# An antibody against the helical face of a DUF1048 protein

A phenylalanine, set on a helix beside a run of acidic side chains, marked the binding site on this DUF1048 domain-containing protein from Actinomycetes. The binder was an antibody Fv, numbered here sequentially along each chain. All structures were modelled, and every statement about binding is a computed prediction, not a measurement.

Target sequence: MSIRDIIEGKRQWRAHMARVKALPPDYRVVYEEMQKYLFKVGPVSLTDGNLLSEIVDFFESGVASGKDVMELIGPDVAAFCDGLIGDSPTHADVYQESIRKKS

Starting design: VH: QVQLVQSGGGLVQPGGSLRVSCAASGFNNGSNVIDWVRQAPGKGFEWVGRSFQLGPYYTTEYAASVRGRFTISRHTSEDLLYLELNTVKTEDTAVYFCARASYLSDGMFGSRRVMDIWGQGTMVTVSS VL: DIQMTQSPSSVSASVGDRVIITCRASQGIDDNLAWYQQKPGRAPRLLIYDASSLQSGVPSRFSGRGSGTEFTLTINSLQPEDFATYYCQQSFSLPITFGGGTKVEIK

Predicted starting complex, target first:
């Protein structure tokens, strides 16, 4: 990873978090809970994909249509996140597989 | 390849209803965002609405000019999106396009979606 | 809503000419701007996204510049197949909005 890649990554993250901060307070709190949950239990490719950006896009669409955040995602943030993860490999899954291969 | 094939449309009287369809092929099961955009004869484009599917979750958004009159719905078993135009006005006369809004840049952050794949368009004419 | 103002509304040029089209946003949109080409009776074709990124399959004679509120599309060495109408589109926020178009005519 080059110095240019690191600088670009930091700039992109700041832009992403600016979008999150611009959300209404109820959406922002829920996003922060989702981000925390996904970094803990989410897919190994969380930072390589567009999932966090897609969540913010989805939230922005919900805001634009006048929906309450719980109407958009339901009352259980973890259940919503689990629905997004689906069958994607998690860090636990990858670790367990690597242990199995070291026989 | 990903393709959007449109059908429906035609002539309708003011106050009437009709449906335009957009069939998607080659899309994955993850995230699908489809915009509806219209172009009145000899004019530019007006965004009509967005269908946003994120995994098993779904939401829609509409331009103010059509909110409450148009409905975007999805038939998941056939990868089919519908734009239902209700209580139509002569101002709704246009070619209606569906378009996929995608991230084209790699990476987790920074890009906004862009309409990279368009259906061929469907003419809707509202005339008494 | 973000208004997009495009100029000129039309231009006549000869094959080989450089054509420059401008687009202005009513507020800052960073680099969230796309350019489309539309030929009569056809759907638009994406040329440029993120203000300056060339879409796959688009000839390198097309280029885009700008950020914030002012953007340009440049066609270097105009070709006969470039006769079309060109539109800018902001993707910064809903509702998505488009410029009024620039018709490029070959002399």
């Amino acid at each position: 990873m080059s110095i240019r890649d690191i600088i670009e990554g930091k700039r992109q993250w700041r832009a992403h978090m600016a979008r999150v901060k611009a959300l209404p307070p109820d959406y922002r709190v829920v996003y922060e809970e989702m981000q925390k949950y996904l970094f803990k239990v989410g897919p190994v490719s969380l930072t390589d994909g567009n999932l966090l950006s897609e969540i913010v896009d989805f939230f922005e669409s919900g805001v634009a249509s006048g929906k309450d955040v719980m109407e958009l995602i339901g009352p259980d943030v973890a259940a919503f996140c689990d629905g997004l993860i689906g069958d994607s490999p998690t860090h636990a899954d990858v670790y367990q597989e690597s242990i199995r291969k070291k026989s | 390849q990903v393709q959007l094939v449109q059908s429906g449309g035609g002539l309708v009287q003011p106050g009437g209803s009709l449906r335009v369809s957009c069939a998607a092929s080659g899309f994955n099961n993850g995230s699908n965002v489809i915009d509806w955009v219209r172009q009145a004869p000899g004019k530019g484009f007006e965004w009509v609405g967005r269908s946003f599917q994120l995994g098993p979750y779904y939401t829609t958004e509409y331009a103010a000019s059509v909110r409450g009159r148009f409905t975007i719905s999805r038939h998941t078993s056939e990868d089919l999106l519908y734009l239902e135009l209700n209580t139509v006005k002569t101002e709704d006369t246009a070619v209606y396009f569906c378009a996929r809004a995608s991230y084209l840049s790699d990476g987790m952050f920074g890009s906004r979606r862009v309409m990279d794949i368009w259906g061929q368009g469907t003419m809707v004419t509202v005339s008494s | 809503d973000i208004q997009m103002t495009q100029s000129p509304s039309s231009v006549s040029a000869s094959v080989g000419d450089r054509v420059i089209i401008t687009c202005r946003a009513s507020q800052g949109i960073d680099d969230n701007l796309a350019w489309y080409q539309q030929k009569p009776g056809r759907a638009p074709r994406l040329l440029i996204y993120d203000a300056s990124s060339l879409q796959s399959g688009v000839p390198s004679r097309f280029s885009g510049r700008g950020s914030g509120t002012e953007f340009t599309l440049t066609i270097n060495s105009l070709q006969p197949e470039d006769f079309a109408t060109y539109y800018c589109q902001q993707s910064f926020s809903l509702p998505i909005t488009f410029g009024g178009g620039t018709k490029v005519e070959i002399k």

Initially, heavy-chain CDR-H2 surrounded that phenylalanine, target Phe58, while CDR-H3 reached from target Glu54 and Asp57 to Trp13. Each step applied one or two swaps to the template, the best design so far.

## The edges of the site

The first step swapped heavy-chain Gly30 to Arg and Phe109 to Leu, and predicted affinity increased. Where glycine had made no steady contact, arginine formed a salt bridge with target Glu54 and packed against Leu51. Leu109 retained the phenylalanine's contacts with target Gln12, Trp13 and His16, but not Leu52. The new charge pair plausibly helped, although neither swap was tested alone. Both entered the template.

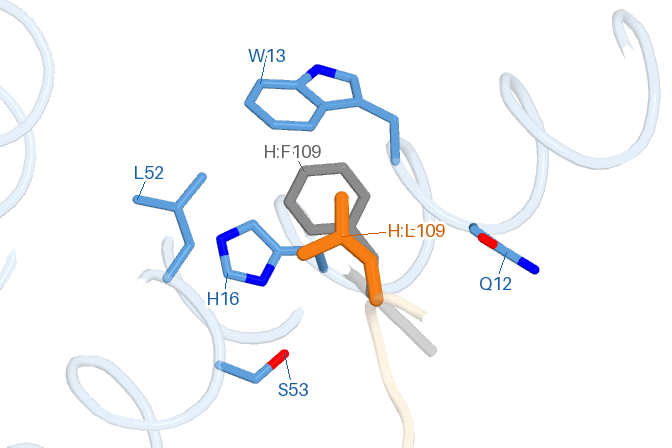
Heavy-chain Phe109 (gray) to Leu (orange), with target Gln12, Trp13, His16 and Leu52 in blue. The close-ups each come from a single predicted structure, whose polar contacts are dashed; a bond that most other predictions lack is treated as absent in the text.

Heavy-chain Tyr57 to Arg, with Met108 to Gly, was predicted to bind more tightly. Arg57 preserved the tyrosine's packing on target Phe58, Ile73 and Phe80 and added Leu72, as arginine's long aliphatic stem permits. Gly108 gave up the methionine's packing on target Gln12. Both were carried forward, sharing the credit.

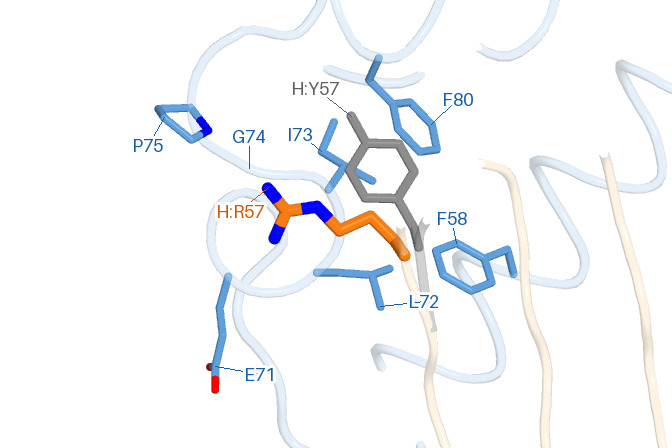
Heavy-chain Tyr57 to Arg, with target Phe58, Leu72, Ile73 and Phe80.

Light-chain Leu94 to Arg, made alone, was predicted to be beneficial. The leucine had lacked steady contacts; arginine formed salt bridges with target Asp57 and Glu60 and hydrogen bonds to Ser61 and the Asp57 backbone. A positive charge appeared to suit this acidic edge, and it joined the template.

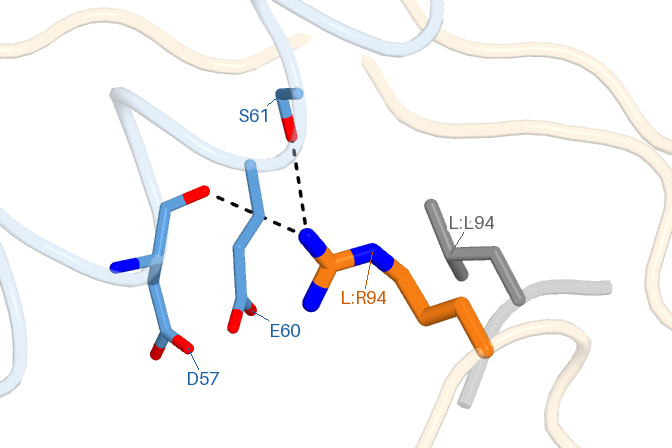
Light-chain Leu94 to Arg, with target Asp57, Glu60 and Ser61.

## CDR-H3 and the acidic helix

With heavy-chain Arg57 to Ser and Tyr103 to Glu, predicted binding was weaker. Serine lost target Ile73 and the hydrogen bond to the Glu71 backbone. Tyr103 had packed against target Asn50 and Glu54 and hydrogen-bonded to Asp57; glutamate bonded to Ser53 but brought a like charge near Asp57. Lost packing or repulsion could explain the decline, and the template stood.

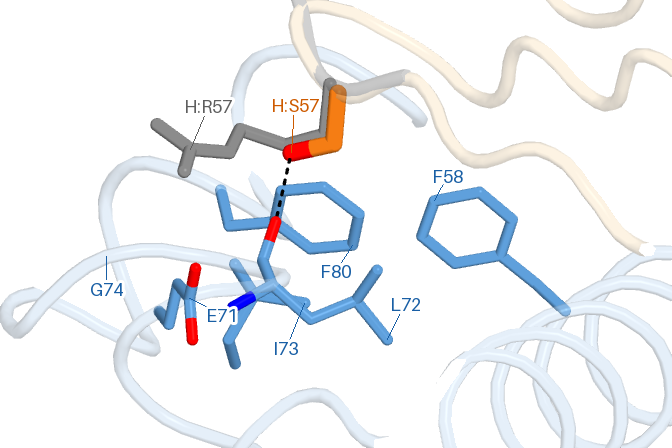
Heavy-chain Arg57 to Ser, with target Phe58, Glu71, Leu72 and Ile73.

Swapping heavy-chain Gly110 to Asn and Arg113 to Tyr was predicted to be neutral. Asn110 rested on target Gln12, which glycine had only grazed. Tyr113 replaced a salt bridge to target Glu54 with a hydrogen bond and packing on Glu54 and Asp57, apparently an even trade. Neither was kept.

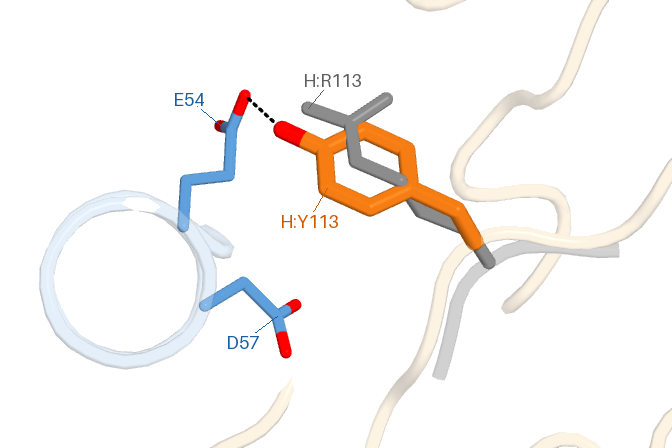
Heavy-chain Arg113 to Tyr, with target Glu54 and Asp57.

Heavy-chain Gly108 to Asp and Leu109 to Tyr left predicted affinity about the same. Aspartate added a hydrogen bond to target Gln12, while tyrosine covered the leucine's patch of Gln12, Trp13, His16 and Leu52 and reached Thr47. The extra contacts brought no evident advantage, and the template remained.

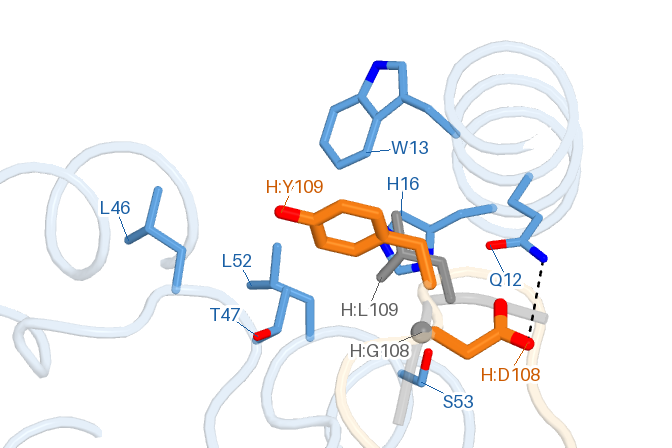
Heavy-chain Gly108 to Asp and Leu109 to Tyr, with target Gln12, Trp13, His16 and Thr47.

## Around target Phe58 and Ser61

Heavy-chain Phe52 to Leu ranked level with the template and was not adopted. Leucine packed against target Asp57 and Phe58, as phenylalanine had, and also touched Ser61. An aromatic ring therefore seemed dispensable here.

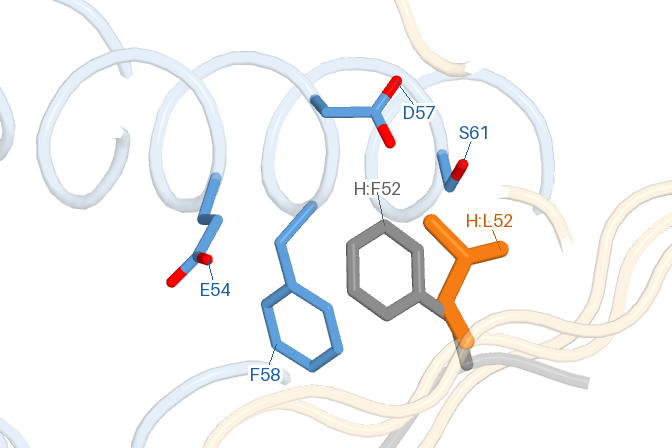
Heavy-chain Phe52 to Leu, with target Asp57, Phe58 and Ser61.

The next step, heavy-chain Arg50 to Leu with Thr59 to Leu, was predicted to be neutral. Either residue at position 50 merely brushed target Ser61. Leu59 maintained packing on target Phe58, Ser61 and Leu72 but forfeited the threonine's hydrogen bonds to Ser65 and Lys67, suggesting those were not essential. The template was retained.

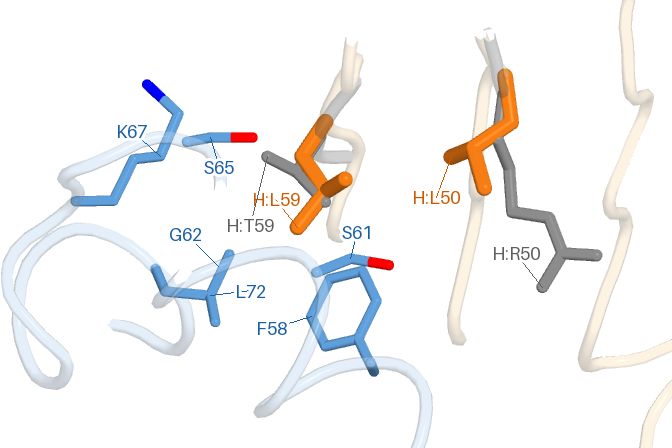
Heavy-chain Arg50 to Leu and Thr59 to Leu, with target Phe58, Ser61, Ser65, Lys67 and Leu72.

After heavy-chain Asn29 to Gly and light-chain Arg94 to Pro, predicted binding was essentially unchanged. Position 29 had no steady contact in either form, while proline abandoned all of the arginine's bonds to target Asp57, Glu60 and Ser61. Given the earlier gain from Arg94, the contacts did not explain this tolerance. Neither swap was adopted.

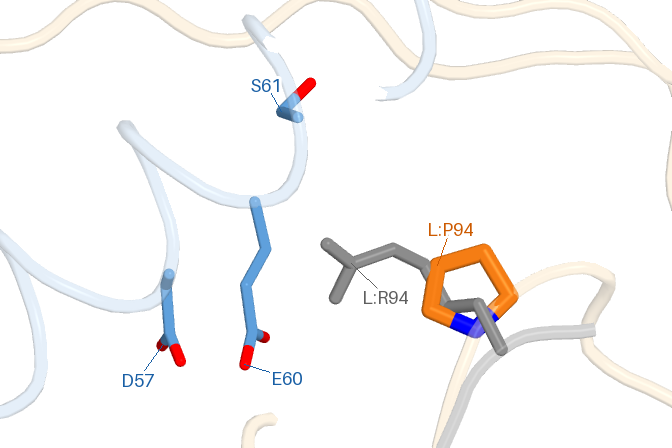
Light-chain Arg94 to Pro, with target Asp57, Glu60 and Ser61.

Heavy-chain Leu54 to Pro was predicted to bind much more weakly and was discarded. Leucine had spanned target Glu54, Ile55, Phe58, Phe80 and Leu84; proline reached only the two phenylalanines. Heavy-chain Arg30 also lost its salt bridge. The leucine probably anchored the region by filling this largely hydrophobic patch.

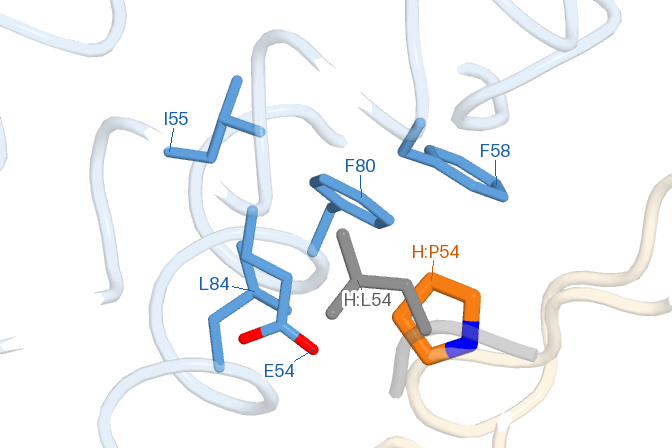
Heavy-chain Leu54 to Pro, with target Glu54, Ile55, Phe58, Phe80 and Leu84.

## The CDR-H3 tip and the CDR-H2 surface

Heavy-chain Asp106 to Glu with Gly108 to Val made no appreciable difference to predicted affinity. Both original residues had skimmed the target around Asp48 to Asn50. Valine stayed similarly peripheral, and glutamate approached the like-charged target Asp48 without an evident net penalty. The template stood.

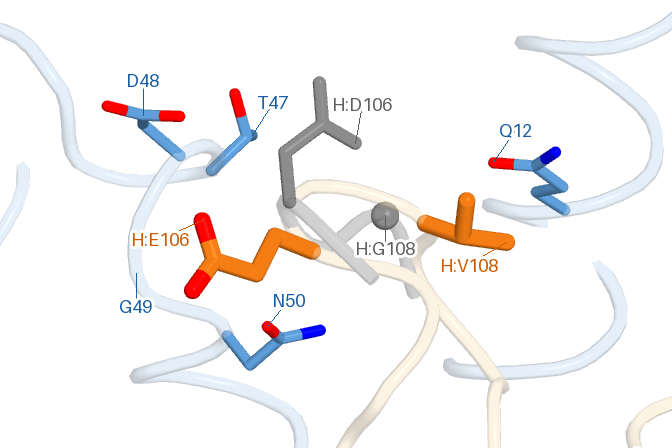
Heavy-chain Asp106 to Glu and Gly108 to Val, with target Gln12, Asp48 and Asn50.

When heavy-chain Thr59 to Trp was paired with Asp106 to Gln, predicted affinity decreased sharply. Tryptophan packed against target Phe58, Lys67 and Leu72 without the threonine's hydrogen bonds, and Gln106 had no steady partner. Heavy-chain Leu54 lost target Glu54 and Ile55, suggesting that the bulky ring displaced the loop. Both swaps were rejected.

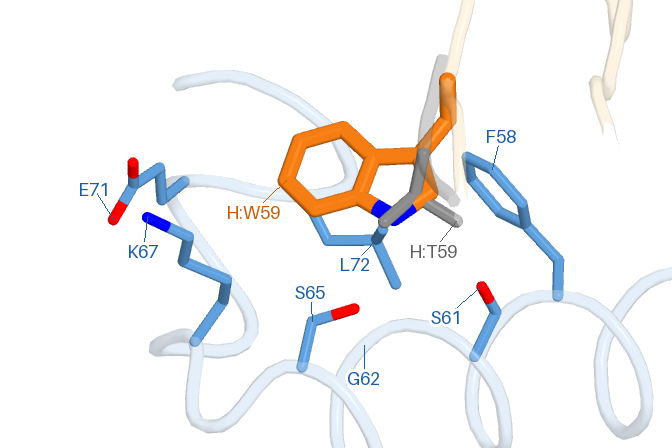
Heavy-chain Thr59 to Trp, with target Phe58, Ser65, Lys67 and Leu72.

Heavy-chain Phe52 to Trp with Arg112 to Ile ranked far lower and was dropped. Tryptophan touched the same target residues as phenylalanine, Asp57 and Phe58. Isoleucine removed both packing and a like-charge approach at target Arg19. These contacts did not account for so large a decline.

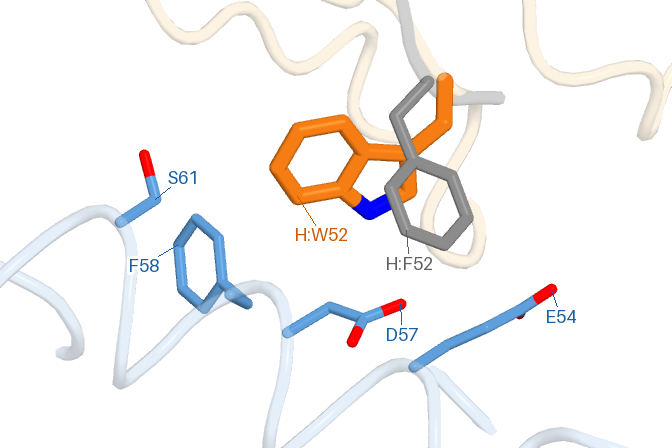
Heavy-chain Phe52 to Trp, with the old binder laid onto the new pose beside target Asp57 and Phe58.

Swapping heavy-chain Gly55 to Leu and Thr59 to Tyr was predicted to be strongly deleterious. Position 55 remained marginal, grazing target Asp87 instead of Leu84. Tyrosine exchanged the hydrogen bonds to target Ser65 and Lys67 for one to the Leu72 backbone, and heavy-chain Arg30 and Leu54 both lost target Glu54. Ring bulk at 59 was again a possible cause, as was losing a flexible glycine. Neither was kept.

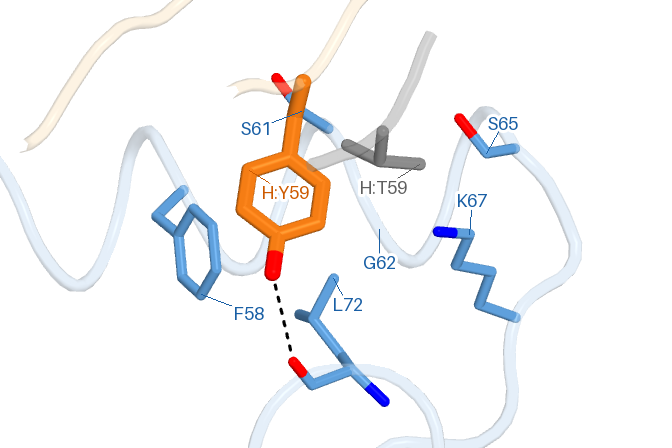
Heavy-chain Thr59 to Tyr, with target Phe58, Ser65, Lys67 and Leu72.

Heavy-chain Pro56 to Ser with Gly110 to Ala was predicted to bind about as tightly as the template, which remained. Serine gave up the proline's contact with target Phe80, while alanine settled against target Gln12. Either both changes were minor or they cancelled.

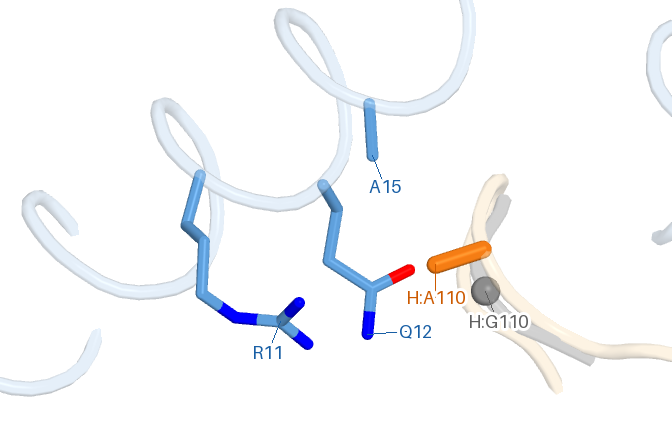
Heavy-chain Gly110 to Ala, with target Arg11, Gln12 and Ala15.

Heavy-chain Leu54 to Thr with Pro56 to Val ranked far lower and was set aside. The variant could not be placed reliably on the target, leaving its contacts unknown. A short, polar threonine would plausibly fill the leucine's hydrophobic patch poorly, though valine's effect beside target Phe80 could not be separated.

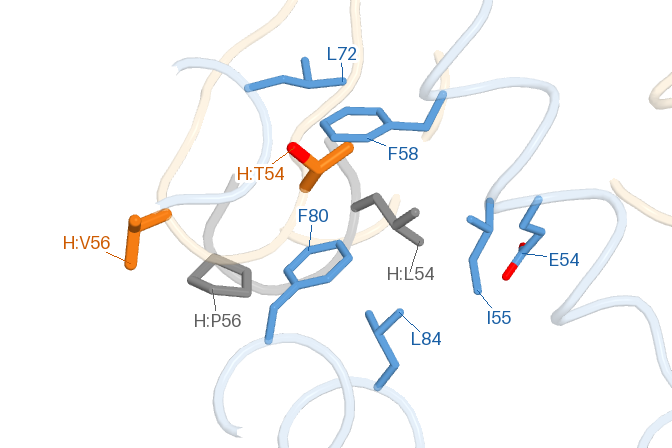
Heavy-chain Leu54 to Thr and Pro56 to Val, laid onto the earlier design's pose beside target Ile55, Phe58, Phe80 and Leu84.

With heavy-chain Leu54 to Gly and Gly107 to Leu, predicted binding was much weaker, and the template held. Gly54 scarcely reached target Phe58, Phe80 and Leu84, and heavy-chain Arg30 lost its salt bridge. Position 107, formerly marginal, gained a backbone hydrogen bond to target Gln12, apparently too little to offset the vacated patch.

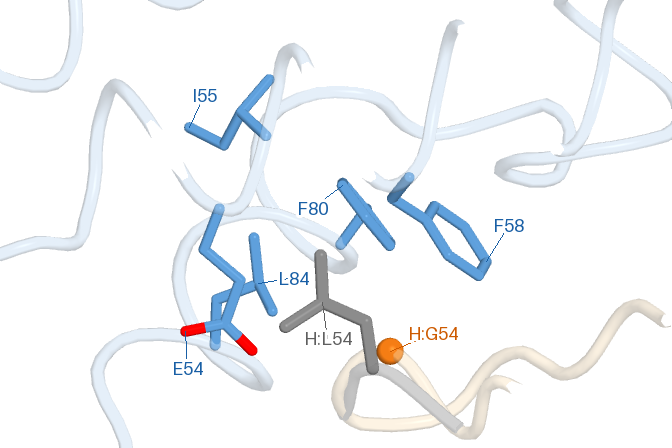
Heavy-chain Leu54 to Gly, with target Ile55, Phe58, Phe80 and Leu84.

## The interface as a whole

The best design was the template from the third step, carrying heavy-chain Arg30, Arg57, Gly108 and Leu109 and light-chain Arg94. It was confidently modelled and predicted to bind far more tightly than the start.

Final design: VH: QVQLVQSGGGLVQPGGSLRVSCAASGFNNRSNVIDWVRQAPGKGFEWVGRSFQLGPRYTTEYAASVRGRFTISRHTSEDLLYLELNTVKTEDTAVYFCARASYLSDGGLGSRRVMDIWGQGTMVTVSS VL: DIQMTQSPSSVSASVGDRVIITCRASQGIDDNLAWYQQKPGRAPRLLIYDASSLQSGVPSRFSGRGSGTEFTLTINSLQPEDFATYYCQQSFSRPITFGGGTKVEIK

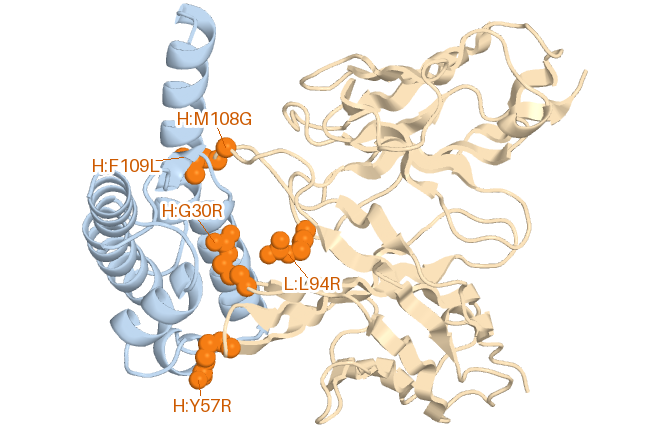
The final complex, with the target pale blue, the binder pale orange and side chains differing from the start as orange spheres.

Above all, the predictions favored leucine at heavy-chain 54, against target Ile55, Phe58, Phe80 and Leu84; every variant that shortened it ranked far lower. Nearby, they favored phenylalanine or leucine at heavy-chain 52, a long arginine at 57, and threonine or leucine at 59. Tryptophan at 52 and aromatic rings at 59 were best avoided, though each was tested only alongside another swap.

Along target Glu54, Asp57 and Glu60, the predictions favored basic or hydrogen-bonding partners: heavy-chain Arg30 and Tyr103, and light-chain Arg94, although the last was not indispensable. An acid facing target Asp57 appeared unfavorable. The patch at target Trp13 accepted leucine or tyrosine at heavy-chain 109, while added contacts from positions 108 and 110 brought no predicted gain.